An arginine stands on a helix of the phosphocarrier protein HPr from unclassified Planctomycetota, offering a binder both a positive charge and a long hydrocarbon stem. Around it lie polar side chains and a stretch of nonpolar surface. The binder here is a nanobody, numbered sequentially along its chain. All structures and outcomes come from computational prediction, and none is measured.

Target sequence: MEAKAVVQSAQGLHVRPARIVWENARRFDAEIRIRKGHRDFDVKSIFDIMELDAAKGTELTVRARGADAKKAVNVLVGLIGTDLDAVP

Starting nanobody: QVQLQESGGGLVQPGGSLRLSCAASGFTFSNYAMGWFRQAPGKEREFVAASSWSSGSTNYADSVKGRFTISTDNAKNTVYLQMNSLNSGDTAVYYCAADVGGLPGDTGPLFYLYWGQGTQVTVSS

The two are predicted to dock like this:
């Protein structure tokens, strides 16, 4: 299961948006990865998601496999495509 | 774009009832969970109740079980919170929120992407 998303968080996927993505990813029974350029990141690894640090406008590929793969891709694409700095 | 608007707050006597409404628009995912949170002055926002939009599965904070009922009306894209047997501890701003993950059992506010503006509920004799 795979889909593309463009980062919409005003300051990119920095600390707070990255934590929101990571917290939501952990809810799903799936292996979830994000590709940025040639690099591949495990979304369930807090260290990987912090290192990702994608700027606003960066195109990412969200890929998942497992029982919750479709739901996980849909949710994470939605989060990446939202300005998470505007969320309380 | 998802928008949430609460209504129905007000002043009520202890033991009284209120029904809060939350109108949802721009909603494109049937798998959302709809939730209610509340925040008293000087306190953190706390979970009250949630319902899965598609399955009707629900979850309630222990402090409101048996007194509050969450429900939905799909035809009106509206979520309700029926609040009975109100007491002074229920005084707060009540927020409607939507969880894109659709899991009412997960009560953390970071799971809720969309939020309404809040409606004040005051329980006072």
């Amino acid at each position: 299961m795979e889909a593309k998303a463009v980062v919409q968080s005003a300051q990119g996927l920095h600390v707070r948006p990255a934590r929101i993505v990571w917290e939501n990813a952990r809810r799903f029974d799936a292996e979830i990865r994000i590709r940025k350029g040639h690099r591949d990141f495990d979304v369930k690894s807090i260290f990987d998601i912090m290192e990702l640090d994608a700027a606003k406008g960066t195109e990412l590929t969200v890929r998942a496999r497992g029982a919750d793969a479709k739901k996980a891709v849909n949710v994470l694409v939605g989060l990446i495509g939202t300005d998470l700095d505007a969320v309380p | 774009q998802v928008q949430l608007q609460e209504s129905g707050g007000g002043l009520v006597q202890p033991g009284g009832s209120l029904r809060l409404s939350c109108a949802a628009s721009g909603f494109t995912f049937s798998n959302y969970a709809m939730g209610w949170f509340r925040q008293a002055p000087g306190k953190e926002r706390e979970f009250v109740a949630a319902s899965s939009w598609s399955s009707g599965s629900t979850n309630y904070a222990d402090s409101v079980k048996g007194r509050f009922t969450i429900s939905t009306d799909n035809a009106k894209n509206t979520v309700y919170l029926q609040m009975n047997s109100l007491n002074s501890g229920d005084t707060a701003v009540y927020y409607c929120a939507a969880d894109v993950g659709g899991l009412p059992g997960d009560t953390g506010p970071l799971f809720y992407l969309y939020w309404g503006q809040g409606t004040q509920v005051t329980v006072s004799s």

That arginine is the target's Arg27. In the starting model, the binder's CDR3 loop surrounds it: Asp99 and Asp106 form salt bridges to it, while Leu103, Asp106 and Phe111 pack against it. Elsewhere, the binder's Val100 meets the target's Val75, Leu110 meets Ile20, Leu113 meets Leu79 and Thr82, and framework Trp115 meets Pro88.

Each mutant is built on and compared with the template, the best design so far. All swaps are in the binder, in CDR3 unless noted, and their contact partners belong to the target.

Asp99Glu with Phe111Ala ranks lower than the starting design. Asp99 pairs with Arg27 in the template, and Phe111 lies across Glu23, Asn24 and Arg27. The mutant has no reliable pose, perhaps because alanine leaves that surface uncovered or because the longer glutamate misplaces its charge.

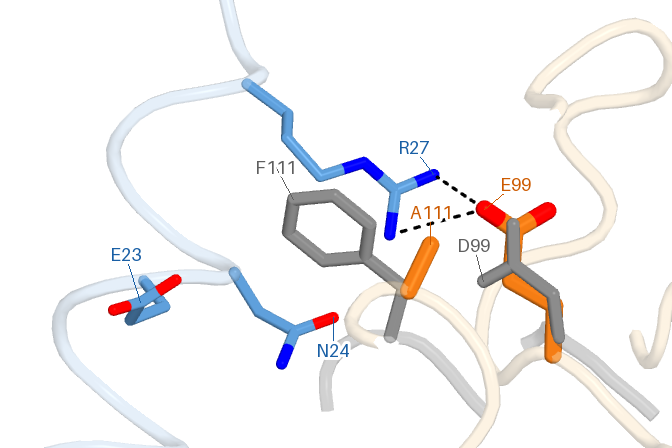
Phe111Ala and Asp99Glu near Glu23, Asn24 and Arg27, with old side chains gray, new ones orange and target residues blue. Here and below, any dashes link polar atoms that lie close in one sampled model; a bond that most other predictions lack is treated as absent in the text.

Leu103Phe with Leu110Ile is predicted to bind more tightly and becomes the template. Phe103 keeps leucine's contact with Arg27 and also reaches Phe28, a natural partner for an aromatic ring. Where Leu110 meets only Ile20, Ile110 also rests against Arg19 and Glu23. Both swaps broaden the packing, so either may contribute.

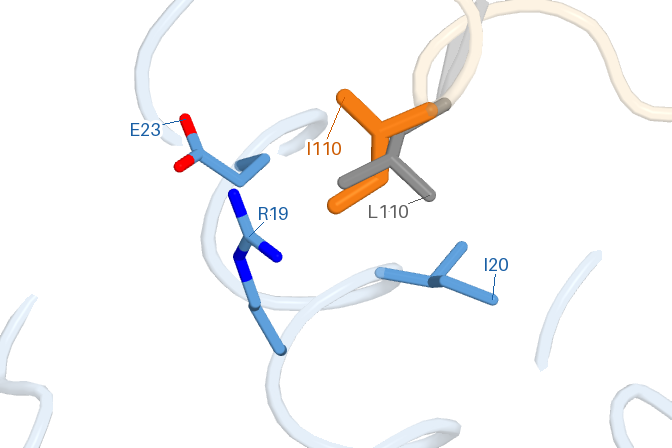
Leu110Ile beside Arg19, Ile20 and Glu23.

Gly102Trp with Phe103Gln ranks far lower. The template's Gly102 just grazes Lys71, and Phe103 covers Arg27 and Phe28. No dependable complex emerges for the mutant. Tryptophan may crowd the loop, and polar glutamine is probably a poor substitute for the ring.

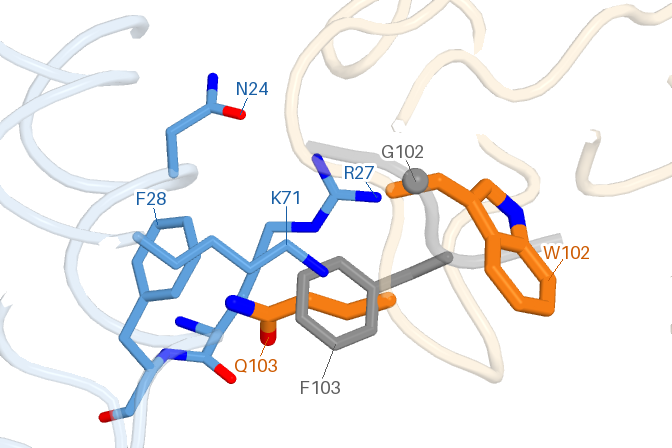
Phe103Gln and Gly102Trp laid onto the earlier pose, near Asn24, Arg27, Phe28 and Lys71.

Phe111Tyr with Tyr112Leu is predicted to bind much worse. In the template, Phe111 presses on Glu23 and Arg27, while Tyr112 only brushes Val87. The mutant's placement is uncertain, so the added hydroxyl at 111 cannot be separated from the lost ring at 112.

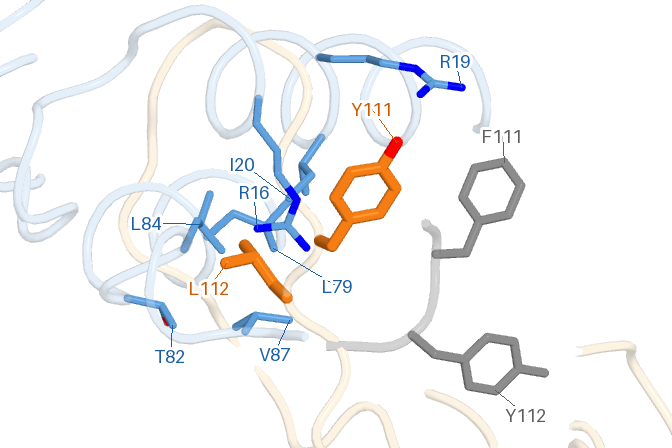
Phe111Tyr and Tyr112Leu laid onto the earlier pose, with target residues including Arg19, Ile20, Leu79 and Val87.

Gly101Tyr with Phe103Thr is predicted to impair binding severely. Gly101 makes a backbone hydrogen bond to Lys71, an approach that a bulky side chain could disturb. Threonine is probably too short to span Arg27 and Phe28 as Phe103 does. The model cannot dock this mutant with confidence.

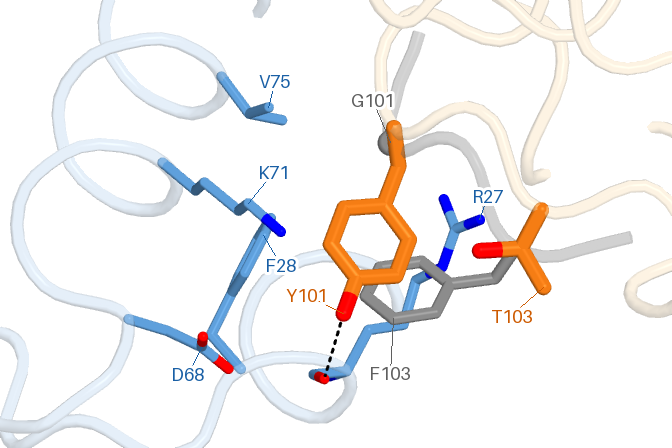
Gly101Tyr and Phe103Thr near Arg27, Phe28, Asp68, Lys71 and Val75.

Val100Pro with Gly108Arg ranks far higher, and both swaps are carried forward. Gly108 has no steady partner, whereas Arg108 forms a salt bridge with Glu23, despite coming close to the like charge of Arg19. Val100 lightly touches Val75 and Leu79, and Pro100 brushes only Val75. The new bridge is the most visible explanation, though proline may also help by stiffening the loop.

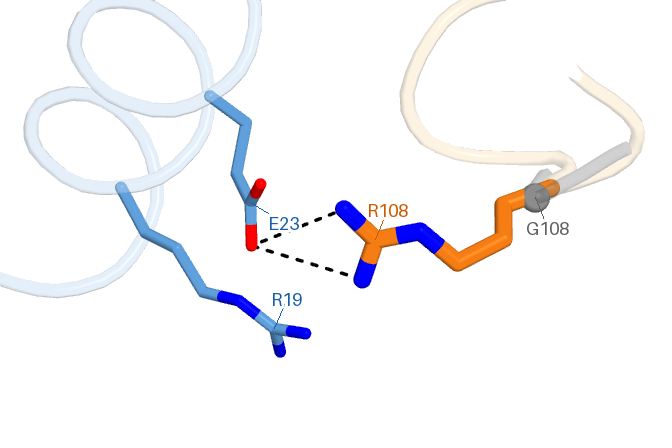
Gly108Arg beside Arg19 and Glu23.

Phe29Ile, in CDR1, with Gly105Lys is predicted to improve binding, making this mutant the template. Neither position has a steady target contact before or after, so the contacts do not explain the gain.

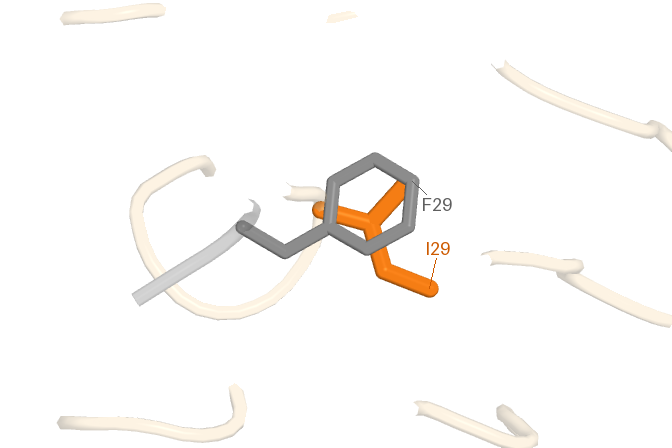
Phe29Ile, with no target residue close enough to draw.

Pro104Val with Ile110His is predicted to bind more weakly. Position 104 stays clear of the target. His110 packs on Glu23 and hydrogen bonds to it, but gives up isoleucine's contacts with Arg19 and Ile20. Arg108 moves away from Arg19 and loses its bridge to Glu23, and Asp106 stops packing on Arg27. New contacts from Pro100 to Leu79 and from Leu113 to Leu84 and Val87 apparently do not compensate.

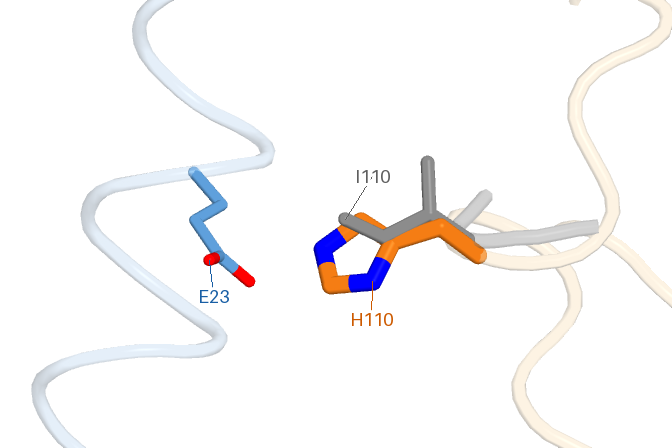
Ile110His beside Glu23, with the old binder laid onto the new pose.

Asp99Ala with Phe111Ser ranks far below the template. Alanine cannot keep the salt bridge to Arg27, and serine is too small to replace the ring over Glu23, Asn24 and Arg27. Either loss could account for the absence of a trustworthy pose.

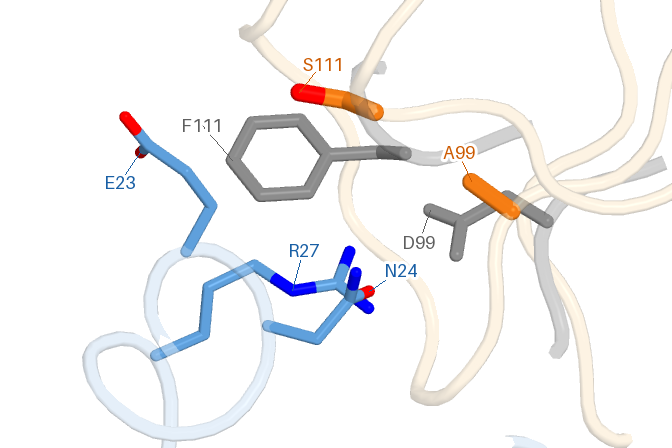
Phe111Ser and Asp99Ala near Glu23, Asn24 and Arg27.

Phe111Ile with Leu113Phe is predicted to bind far more weakly, and its position on the target is unresolved. Both sites stay hydrophobic, which suggests that shape matters too. Branched isoleucine may fit the helix less well than a flat ring, and phenylalanine may be too large for leucine's place against Leu79 and Thr82.

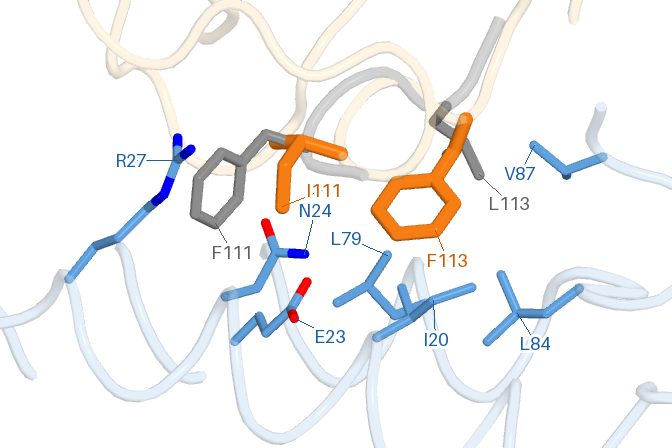
Leu113Phe and Phe111Ile among target residues including Glu23, Arg27, Leu79 and Leu84.

Arg108Gly with Phe111Leu ranks much lower. Returning to glycine removes the salt bridge to Glu23, along with the close approach to Arg19. Leu111 still meets Glu23, Asn24 and Arg27, while Leu113 loses Thr82 and Pro100 settles against Val75. The drop fits a valuable role for Arg108, although leucine may also pack less well than phenylalanine against the same partners.

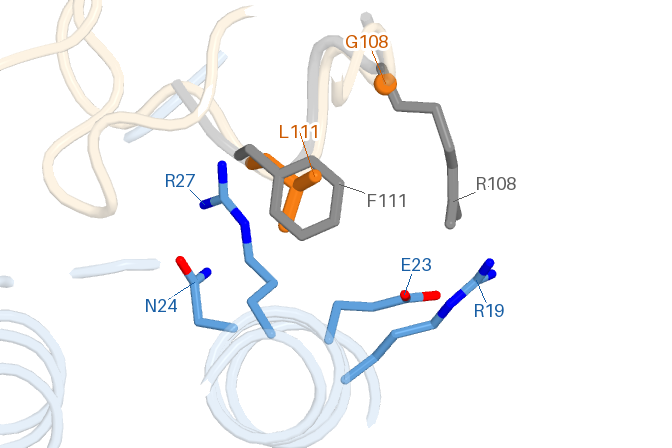
Phe111Leu and Arg108Gly near Arg19, Glu23, Asn24 and Arg27.

Phe111Met with Leu113Ile is predicted to bind worse. Met111 retains Glu23 and Arg27 but misses Asn24. Ile113 keeps Leu79 and trades Thr82 for Leu84, and the neighboring Ile110 no longer packs on Glu23. These conservative swaps preserve a pose, but seem to cover the helix less fully.

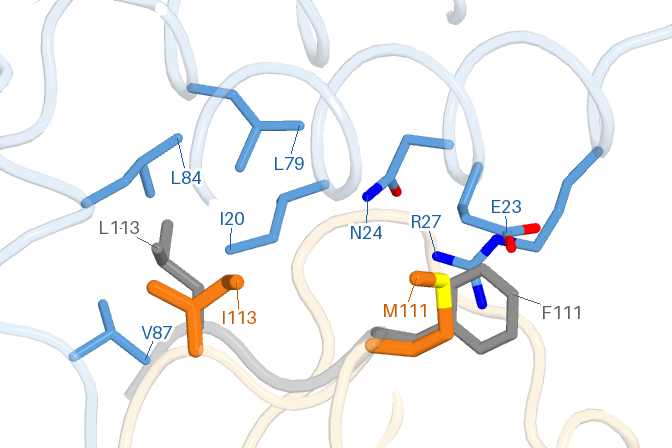
Leu113Ile and Phe111Met among target residues including Glu23, Asn24, Arg27, Leu79 and Leu84.

Phe103Tyr with Phe111Met ranks far lower. Both rings that pack on Arg27 are altered, and no convincing complex results. Since Met111 allows a pose when paired with Ile113, suspicion falls on the new hydroxyl at 103, where phenylalanine also meets Phe28. The different pairings keep this an inference.

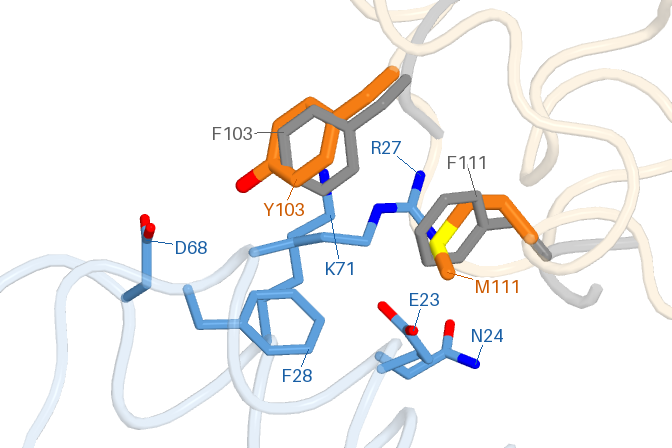
Phe111Met and Phe103Tyr near target residues including Glu23, Asn24, Arg27 and Phe28.

Phe103Tyr with Leu113Asn is predicted to impair binding greatly, again with no reliable pose. Besides altering the ring at Arg27 and Phe28, it puts a polar amide where leucine packs on Leu79 and Thr82. Burying that amide without hydrogen-bond partners would be costly, so either swap could be responsible.

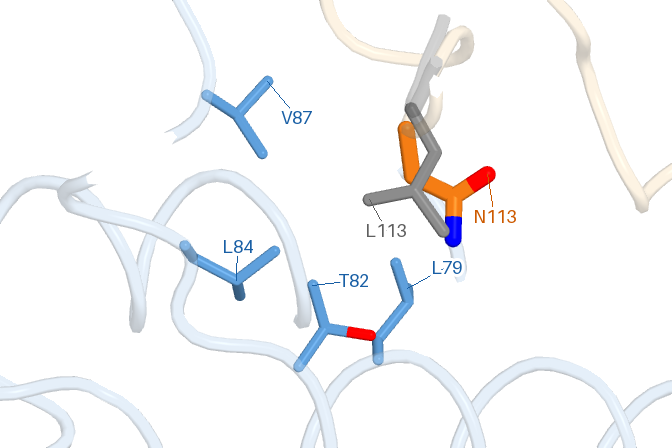
Leu113Asn near Leu79, Thr82, Leu84 and Val87.

Asp106Tyr with Phe111Asp is predicted to bind far worse. Tyrosine cannot reproduce the salt bridge from Asp106 to Arg27, and aspartate replaces the ring at 111 with a negative charge that could repel Glu23. The mutant's pose is too uncertain to confirm either effect.

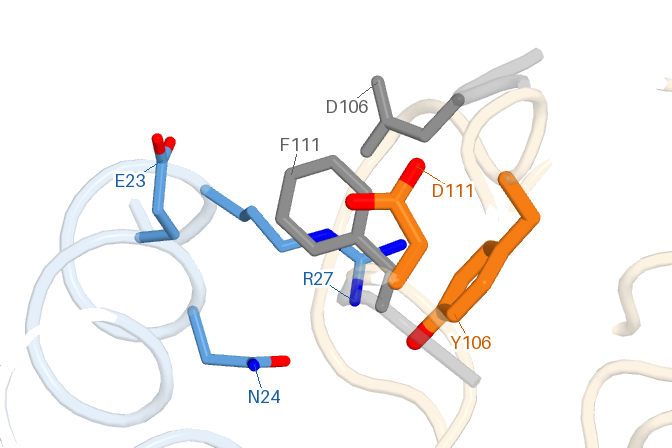
Phe111Asp and Asp106Tyr laid onto the earlier pose, near Glu23, Asn24 and Arg27.

Pro100Leu with Asp106Glu ranks much lower and cannot be placed confidently. Pro100 only skims Lys71 and Val75, so replacing it may matter more through loop shape or added bulk than through lost contact. Glutamate keeps the charge of Asp106, but its extra length may spoil the packing and salt bridge at Arg27.

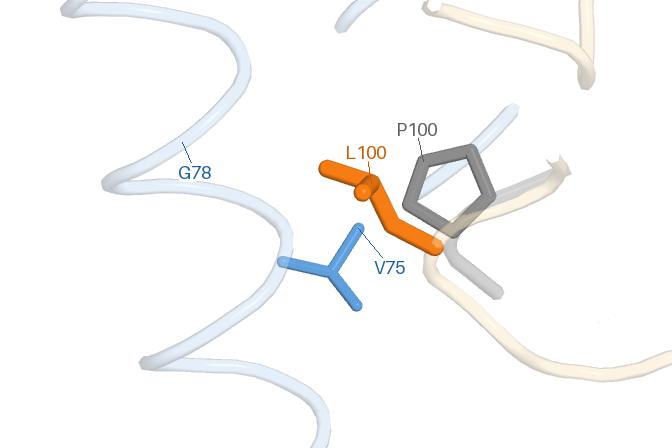
Pro100Leu near Val75 and Gly78.

Ile110Phe with Phe111Tyr is predicted to bind much more weakly. Both new residues keep their predecessors' partners, Tyr111 adds a hydrogen bond to Glu23, and Leu113 gains Leu84 and Val87. However, Arg108 leaves Glu23 and Arg19, and Asp106 loses its packing on Arg27. As with His110, a new hydrogen bond to Glu23 coincides with loss of the salt bridge, suggesting that the larger side chains displace Arg108 or compete with it.

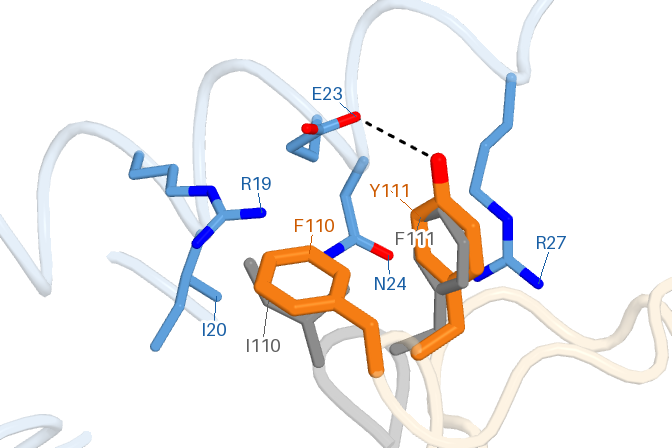
Ile110Phe and Phe111Tyr beside Arg19, Ile20, Glu23, Asn24 and Arg27.

The best design overall carries Phe29Ile, Val100Pro, Leu103Phe, Gly105Lys, Gly108Arg and Leu110Ile. It ranks far higher than the starting nanobody, and its interface is predicted with confidence.

Final nanobody: QVQLQESGGGLVQPGGSLRLSCAASGFTISNYAMGWFRQAPGKEREFVAASSWSSGSTNYADSVKGRFTISTDNAKNTVYLQMNSLNSGDTAVYYCAADPGGFPKDTRPIFYLYWGQGTQVTVSS

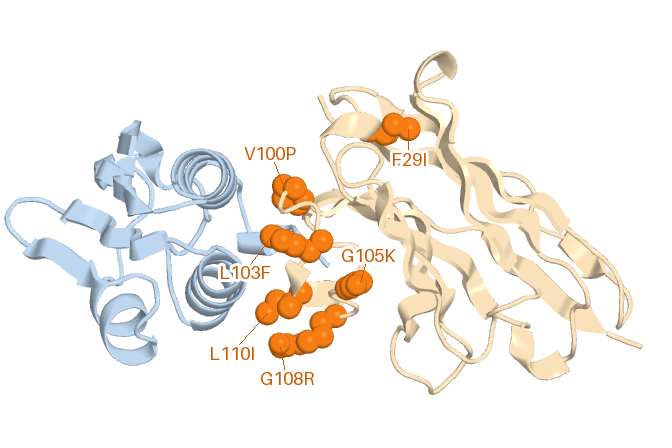
The final complex, with the target pale blue, the binder pale orange and side chains that differ from the start as orange spheres.

Against this target, the predictions favor a CDR3 that combines charge pairing with close packing along the helix from Arg19 to Arg27. The binder's Asp99 and Asp106 meet the charge of Arg27, and Arg108 pairs with the target's Glu23. Phenylalanine suits position 103, over Arg27 and Phe28, and position 111, over Glu23, Asn24 and Arg27. Isoleucine at 110 covers Arg19, Ile20 and Glu23. The rest of the interface uses leucine at 113 against Leu79 and Thr82, Trp115 against Pro88, and the backbone of Gly101 against Lys71. Pro100, Ile29 and Lys105 come from favorable mutants, though their roles are unclear.

The predictions disfavor replacing Phe103 or Phe111, even with tyrosine, as well as lengthening or neutralizing the aspartates, adding bulk at 101 or 102, putting a ring at 110, and changing Leu113. They also argue against trading the Glu23 salt bridge for a hydrogen bond. Because every mutant carries a pair of swaps, these preferences describe combinations more securely than single residues.